# Mutating a minibinder against a HicB family antitoxin

The target was a type II toxin-antitoxin system HicB family antitoxin from Chloroflexota.

Target sequence: MELEDYLAVPYVLAFETVQLPDGRWVRRAEYPELPGCYADAESAVEALDRLEVEQVRYLQERLARGEPIPVPRPPLPGRALGAQRLAFARWLVKEGKLSEQLAES

Starting binder sequence: QLRIIMDMYDFVLRSGKLPETEEETEELWEKFRREVDYSEEELERARPESVSLVFGFFEAQRSQ

The predicted pose of the binder on its target:
């Protein structure tokens, strides 16, 4: 599989609030099925934006090293749809629904 | 519930035709629930938000 195939895999998206060593609280957006693939920011939308960049970097590094990349579900067919999934997630944050889901977990 | 909402979104994208009405979204939900391995309780809890948010997103996209 190539990079764009992995970017079309519908990895589970998770959010959490974490406390940094300096005591600040930040929002973390992550793909738990890709160990170590996460991004932190002061806002959920910024964390999602950074996660989009981090996912590419993460996948490129593992592909370059020949390291295994989990594929828990088949890639979405057709267009590269990772950006569309993140657009939906950003919209959920803007509508106030994503924070409610995190609070329930 | 976020996982179910995102899985429903992914299911709609796989269907190849985006819903134009909330009724079409509800029809896609009924097909989705038969193909996933969530409990009936989990599905019923997630149904109102899944239908509303997925339809609402595509409706907002069409307004652009």
């Amino acid at each position: 599989m190539e990079l764009e195939d992995y970017l079309a895999v519908p990895y589970v998206l998770a959010f959490e609030t974490v406390q940094l060593p300096d005591g600040r609280w930040v929002r973390r957006a992550e793909y738990p099925e890709l160990p170590g693939c996460y991004a932190d920011a002061e806002s959920a939308v910024e964390a999602l934006d950074r996660l989009e960049v981090e996912q590419v970097r993460y996948l490129q590094e593992r592909l370059a090293r020949g390291e295994p990349i989990p594929v828990p579900r088949p890639p979405l067919p057709g267009r590269a749809l990772g950006a569309q999934r993140l657009a939906f997630a950003r919209w959920l944050v803007k509508e106030g629904k994503l924070s409610e889901q995190l609070a329930e977990s | 519930q976020l996982r179910i909402i995102m899985d429903m979104y992914d299911f709609v994208l796989r269907s190849g035709k985006l819903p134009e009405t909330e009724e079409e979204t509800e029809e896609l939900w009924e097909k989705f629930r038969r193909e996933v391995d969530y409990s009936e309780e989990e599905l019923e809890r997630a149904r109102p938000e899944s239908v509303s948010l997925v339809f609402g997103f595509f409706e907002a996209q069409r307004s652009q």

All structures and binding effects were computed from models of the complex, and none was measured.

## Round 1: methionine 6 to glutamine, phenylalanine 57 to isoleucine

This double mutant was a poorer predicted binder than the starting design. The binder's Met6, in helix 1, had lain against target Arg85 and Phe88, and its Phe57, in helix 3, against target Ala87, Phe88 and Trp91. The mutant could not be placed reliably, perhaps because both mutations reduced the hydrophobic surface facing Phe88.

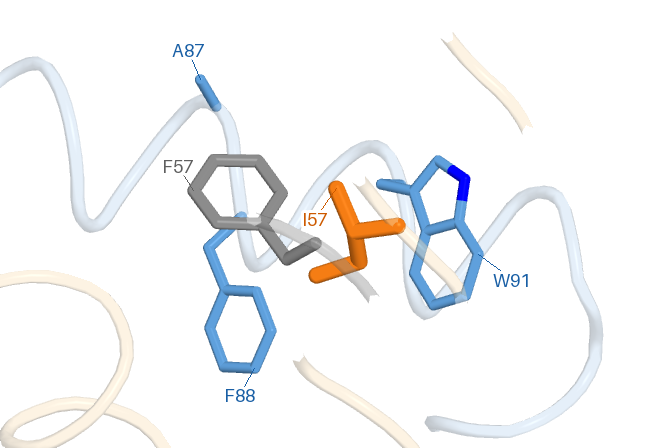
Phenylalanine 57 to isoleucine, with the old side chain gray, the new one orange, and target Ala87, Phe88 and Trp91 blue. Here and below, any dashes link polar atoms that lie close in one sampled model; a bond that most other predictions lack is treated as absent in the text.

## Round 2: glutamine 1 to threonine, isoleucine 5 to leucine, aspartate 10 to leucine, valine 54 to leucine

The calculation disfavored these four mutations and gave no dependable complex. Binder Asp10 had formed a salt bridge with target Arg85, and Ile5 had rested on target Phe88, while Gln1 and Val54 only grazed the target. Leucine cannot form a salt bridge, a plausible cost that this round did not isolate.

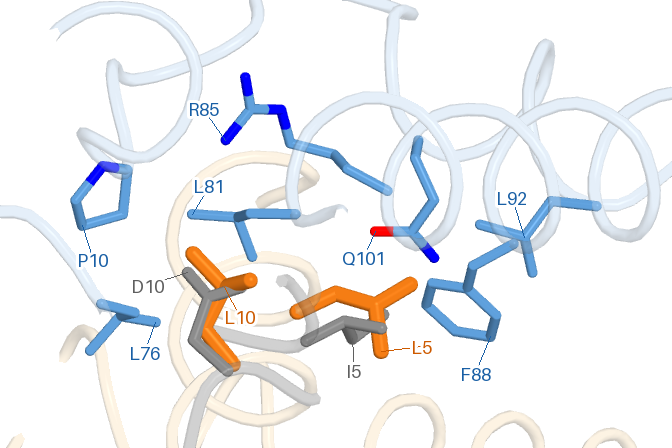
Aspartate 10 to leucine and isoleucine 5 to leucine, near target Arg85 and Phe88.

## Round 3: arginine 14 to glycine, leucine 53 to tyrosine

This pair left predicted binding about unchanged and was not kept. Binder Arg14 had hydrogen-bonded to the backbone of target Pro74 and leaned on Leu76, whereas glycine merely brushed target Pro77. At binder position 53, tyrosine retained target Leu92 and Lys97 but traded Trp91 for Phe88. Either both changes mattered little, or their effects cancelled.

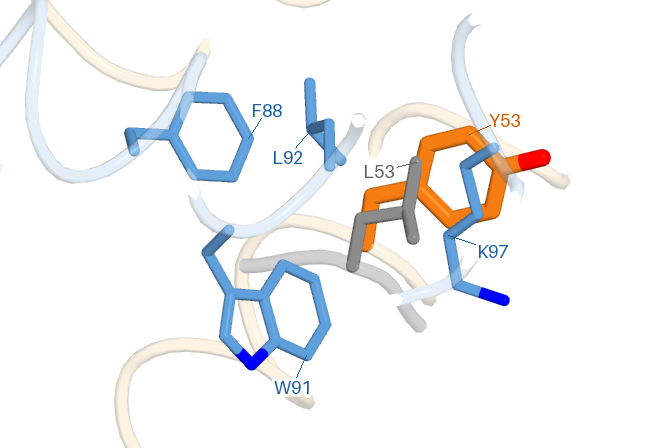
Leucine 53 to tyrosine, among target Phe88, Trp91, Leu92 and Lys97.

## Round 4: tyrosine 9 to tryptophan

Tryptophan at position 9 was roughly equivalent by the score, so tyrosine stayed. Both rings reached from helix 1 to target Gln84, Arg85 and Phe88, but only tyrosine hydrogen-bonded to the Gln84 backbone. Aromatic packing therefore seemed more important than that bond.

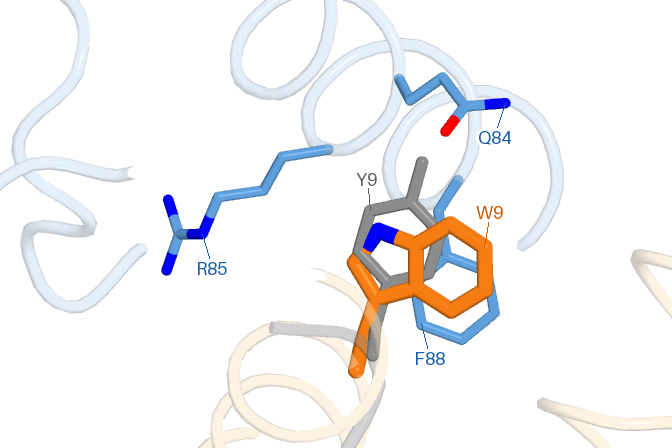
Tyrosine 9 to tryptophan, beside target Gln84, Arg85 and Phe88.

## Round 5: leucine 53 to isoleucine, glycine 56 to leucine

These helix 3 mutations were predicted to diminish binding. Binder Leu53 had nestled against target Trp91, Leu92 and Lys97, with Gly56 just reaching Trp91. The mutant's placement was uncertain, so poor fit from branching near the backbone at 53, or from added bulk at 56, remained conjecture.

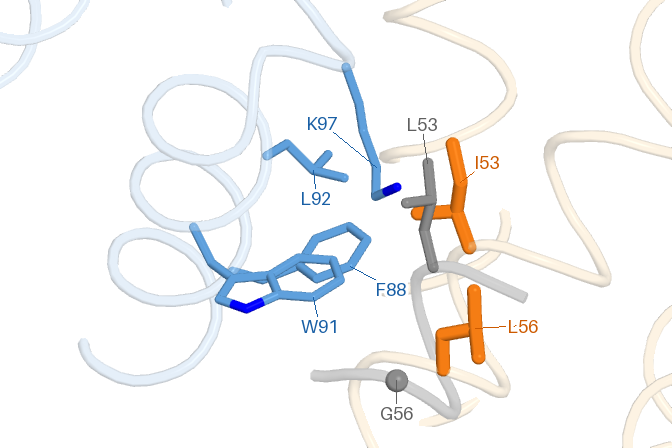
Leucine 53 to isoleucine and glycine 56 to leucine, near target Trp91, Leu92 and Lys97.

## Round 6: valine 54 to lysine, phenylalanine 57 to aspartate

The two mutations were computed to be unfavorable, and no convincing complex emerged. Binder Phe57 had covered target Ala87, Phe88 and Trp91, with Val54 at the edge of Phe88. Charged groups are costly to remove from water and probably suited this nonpolar patch poorly.

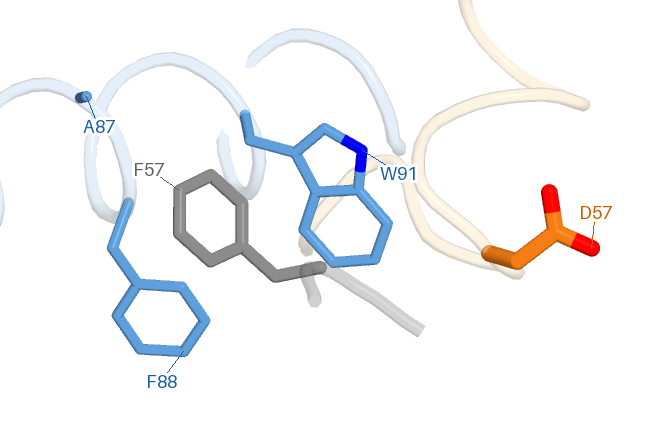
Phenylalanine 57 to aspartate, overlaid on the earlier pose with target Ala87, Phe88 and Trp91.

## Round 7: valine 54 to alanine

Alanine at position 54 made a poorer predicted binder, with no well-defined placement. Valine had made only glancing contact with target Phe88, so the contacts did not readily explain the result.

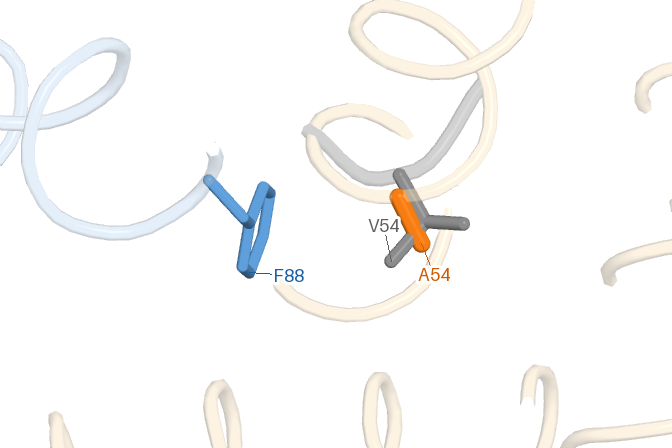
Valine 54 to alanine, next to target Phe88.

## Round 8: methionine 6 to arginine

Arginine at position 6 was disfavored by the calculation. Methionine had fitted against target Arg85 and Phe88, whereas the mutant could not be positioned with confidence. A charged tip was probably unwelcome in that packed site, particularly beside another arginine.

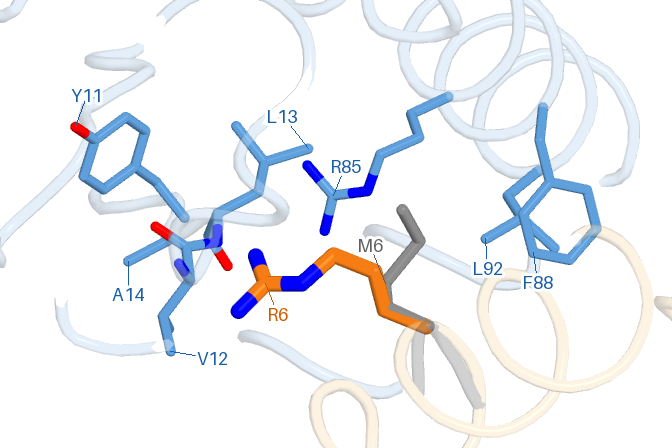
Methionine 6 to arginine, overlaid on the earlier pose near target Leu13, Arg85 and Phe88.

## Round 9: aspartate 10 to asparagine, leucine 53 to glutamate

This variant was inferior by the score and lacked a trustworthy bound model. Asparagine removed the charge that had paired with target Arg85, while glutamate added one where leucine had met target Trp91, Leu92 and Lys97. Either could have been responsible, despite the complementary charge of Lys97.

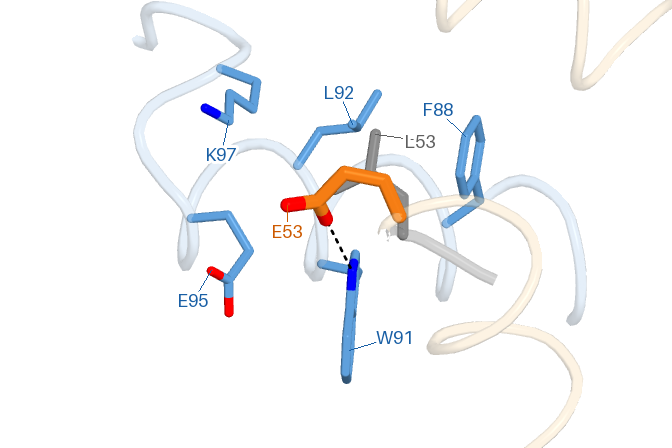
Leucine 53 to glutamate, near target Trp91, Leu92, Glu95 and Lys97.

## Round 10: leucine 2 to tyrosine, aspartate 10 to leucine, valine 54 to isoleucine, glycine 56 to tyrosine

Together these mutations were predicted to diminish binding, leaving the start as the best design so far. Binder Leu2 had contacted target Leu98, while Val54 and Gly56 had skimmed target Phe88 and Trp91, respectively. All three grew larger, and position 10 lost its salt-bridging charge. Without a reliable complex, crowding and charge loss were both only possible explanations.

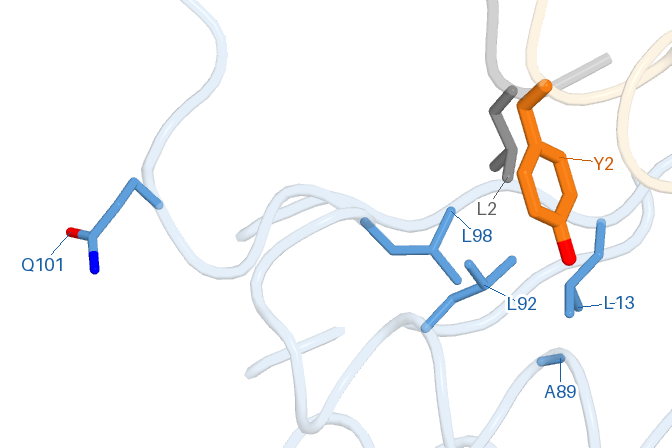
Leucine 2 to tyrosine, near target Leu13, Leu92 and Leu98.

## Round 11: methionine 8 to phenylalanine, tyrosine 9 to phenylalanine

This pair produced a far better predicted binder, which became the best design so far. Binder Phe9 still lay against target Gln84, Arg85 and Phe88, though without the hydrogen bond, and binder Val54 now settled onto Phe88. Position 8 had no consistent target contact before or after. Its new ring may have adjusted the binder's own packing, but neither mutation was tested alone.

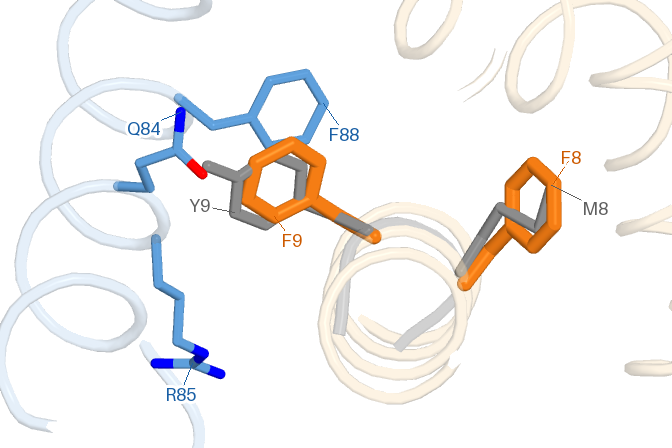
Tyrosine 9 to phenylalanine and methionine 8 to phenylalanine, with target Gln84, Arg85 and Phe88.

## Round 12: alanine 60 to tryptophan

Tryptophan at position 60 was predicted to boost binding greatly and was carried forward. From this site in helix 3, alanine had scarcely reached target Trp91, whereas tryptophan packed against it. The broad indole ring probably buried aromatic surface that a methyl group had left exposed.

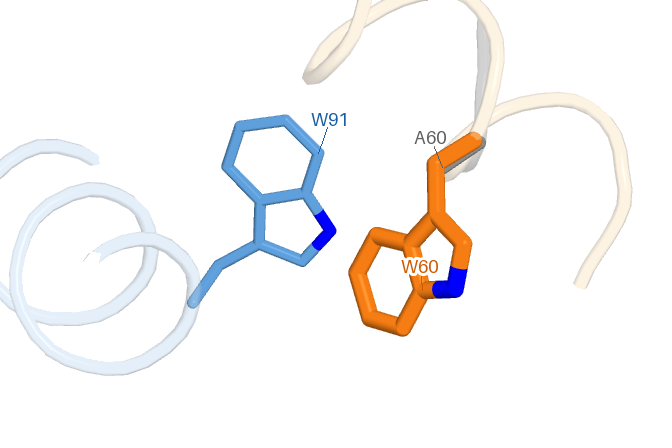
Alanine 60 to tryptophan, beside target Trp91.

## Round 13: phenylalanine 9 to tyrosine, threonine 25 to valine, leucine 53 to alanine, phenylalanine 58 to methionine

The calculation favored this combination, and all four mutations entered the best design so far. Binder Tyr9 preserved the ring's contacts and added a hydrogen bond to target Gln84. Ala53 met target Phe88 instead of Trp91, Leu92 and Lys97, and binder Met6 gained target Ala89.

Position 25, in helix 2, still lacked a steady target contact, and position 58 lost its faint one with Gln84. The binder may have seated more snugly around Phe88, although no single mutation could be credited.

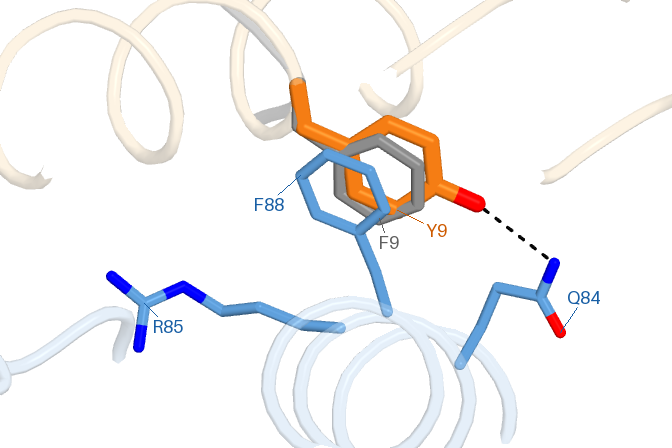
Phenylalanine 9 to tyrosine, with target Gln84, Arg85 and Phe88.

## Round 14: arginine 3 to alanine, tyrosine 9 to arginine

By the score, this variant was far inferior to the best design so far, and its placement was unresolved. Binder Arg3 had rested on target Val12, and Tyr9 on target Gln84, Arg85 and Phe88. Exchanging the ring for a positive charge near Arg85 was a likely penalty, though shortening residue 3 may have contributed.

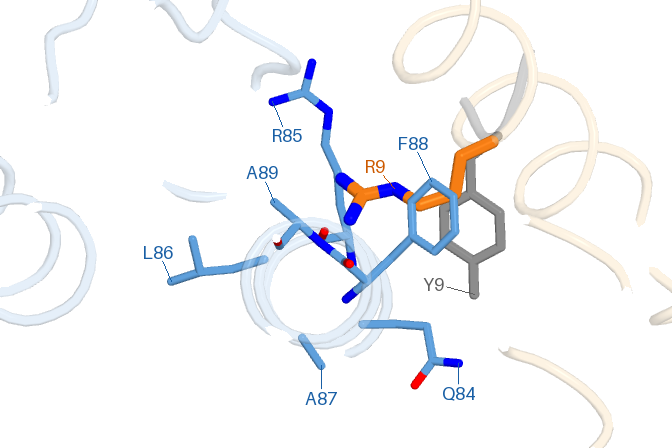
Tyrosine 9 to arginine, overlaid on the earlier pose near target Gln84, Arg85 and Phe88.

## Round 15: tyrosine 9 to lysine, aspartate 10 to tryptophan, alanine 53 to valine, glycine 56 to leucine

This set was computed to be highly unfavorable and yielded no credible complex. Target Arg85 was deprived of both the binder's Tyr9 ring and its Asp10 salt bridge, which might have been damaging enough. The larger residues at 53 and 56 could also have crowded target Phe88 and Trp91.

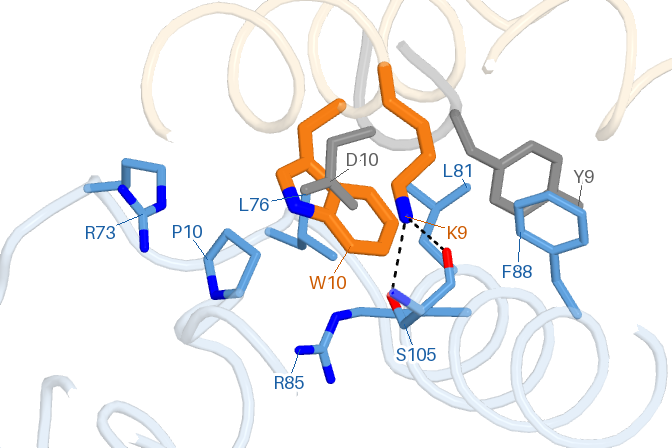
Aspartate 10 to tryptophan and tyrosine 9 to lysine, near target Pro10, Arg85 and Phe88.

## Round 16: arginine 14 to tyrosine

Tyrosine at position 14 was computed to be about neutral and was not adopted. Arginine had touched target Leu76 and hydrogen-bonded to the backbones of Pro74 and Pro75. Tyrosine kept the Leu76 contact and the Pro74 bond and added packing against target Pro10 and Pro74, but binder Leu13 parted from target Leu81. Gains and losses apparently balanced.

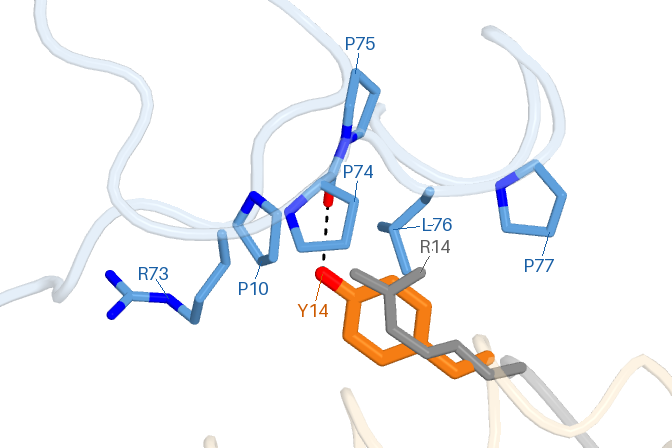
Arginine 14 to tyrosine, among target Pro10, Pro74, Pro75 and Leu76.

## Round 17: phenylalanine 57 to alanine

Alanine at position 57 gave a much poorer predicted binder. It still reached target Phe88 and Trp91 but lost Ala87, and a new contact between binder Ile5 and target Leu92 did not compensate. A methyl group presumably left empty much of the space that the ring had filled.

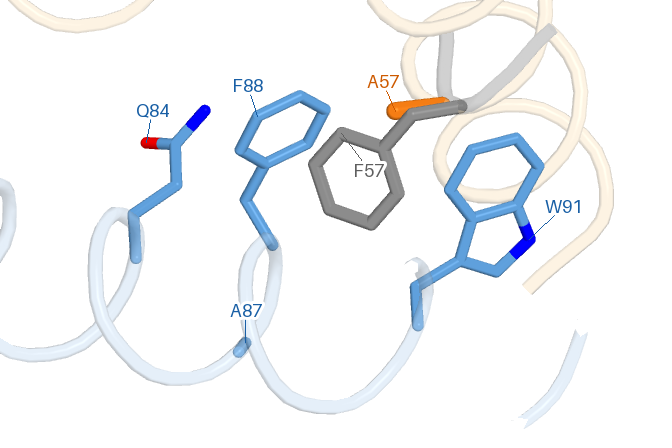
Phenylalanine 57 to alanine, with target Gln84, Ala87, Phe88 and Trp91.

## Round 18: methionine 6 to aspartate

The calculation strongly disfavored aspartate at position 6. Methionine had fitted among target Arg85, Phe88 and Ala89, whereas aspartate only grazed target Leu13 and Arg85. Binder Asp10 and Leu13 also lost their packing against target Arg85 and Leu81, respectively, suggesting that the short, charged side chain loosened the fit further along helix 1.

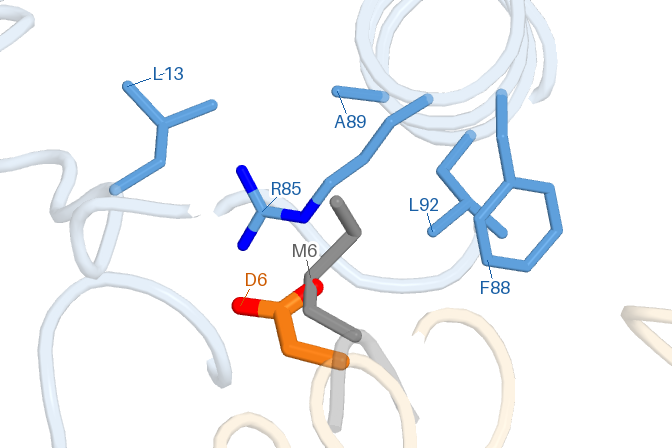
Methionine 6 to aspartate, near target Leu13, Arg85, Phe88 and Ala89.

## The final design

The best design overall came from round 13 and was a far better predicted binder than the start. It carried methionine 8 to phenylalanine, threonine 25 to valine, leucine 53 to alanine, phenylalanine 58 to methionine and alanine 60 to tryptophan, with position 9 back at tyrosine.

Final binder sequence: QLRIIMDFYDFVLRSGKLPETEEEVEELWEKFRREVDYSEEELERARPESVSAVFGFMEWQRSQ

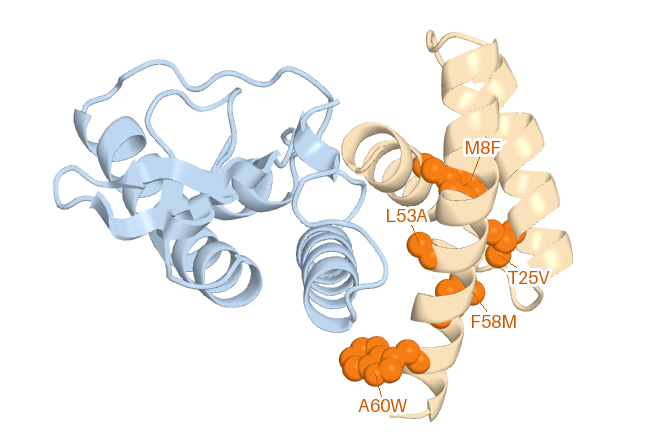
The final complex, with the target pale blue, the binder pale orange, and side chains that differ from the start as orange spheres.

## What this target wants from a binder

The predictions favored hydrophobic and aromatic side chains from binder helices 1 and 3 gathered around target Arg85, Phe88 and Trp91. Single mutations gave the clearest support to methionine at binder position 6, valine at 54, phenylalanine at 57 and tryptophan at 60. Position 9 accepted all three aromatic rings tried, with tyrosine also hydrogen-bonding to target Gln84.

Aspartate at 10 appeared useful opposite target Arg85, although it was replaced only alongside other mutations. Likewise, binder Phe8, Val25, Ala53 and Met58 were favored only as members of groups. Position 14, facing a target loop, was comparatively tolerant.

The calculations argued against charge at position 6 and against shrinking 54 or 57 to alanine. Less directly, the combined mutations warned against positive charge at 9, charged residues facing target Phe88 and Trp91, and bulky replacements for binder Gly56.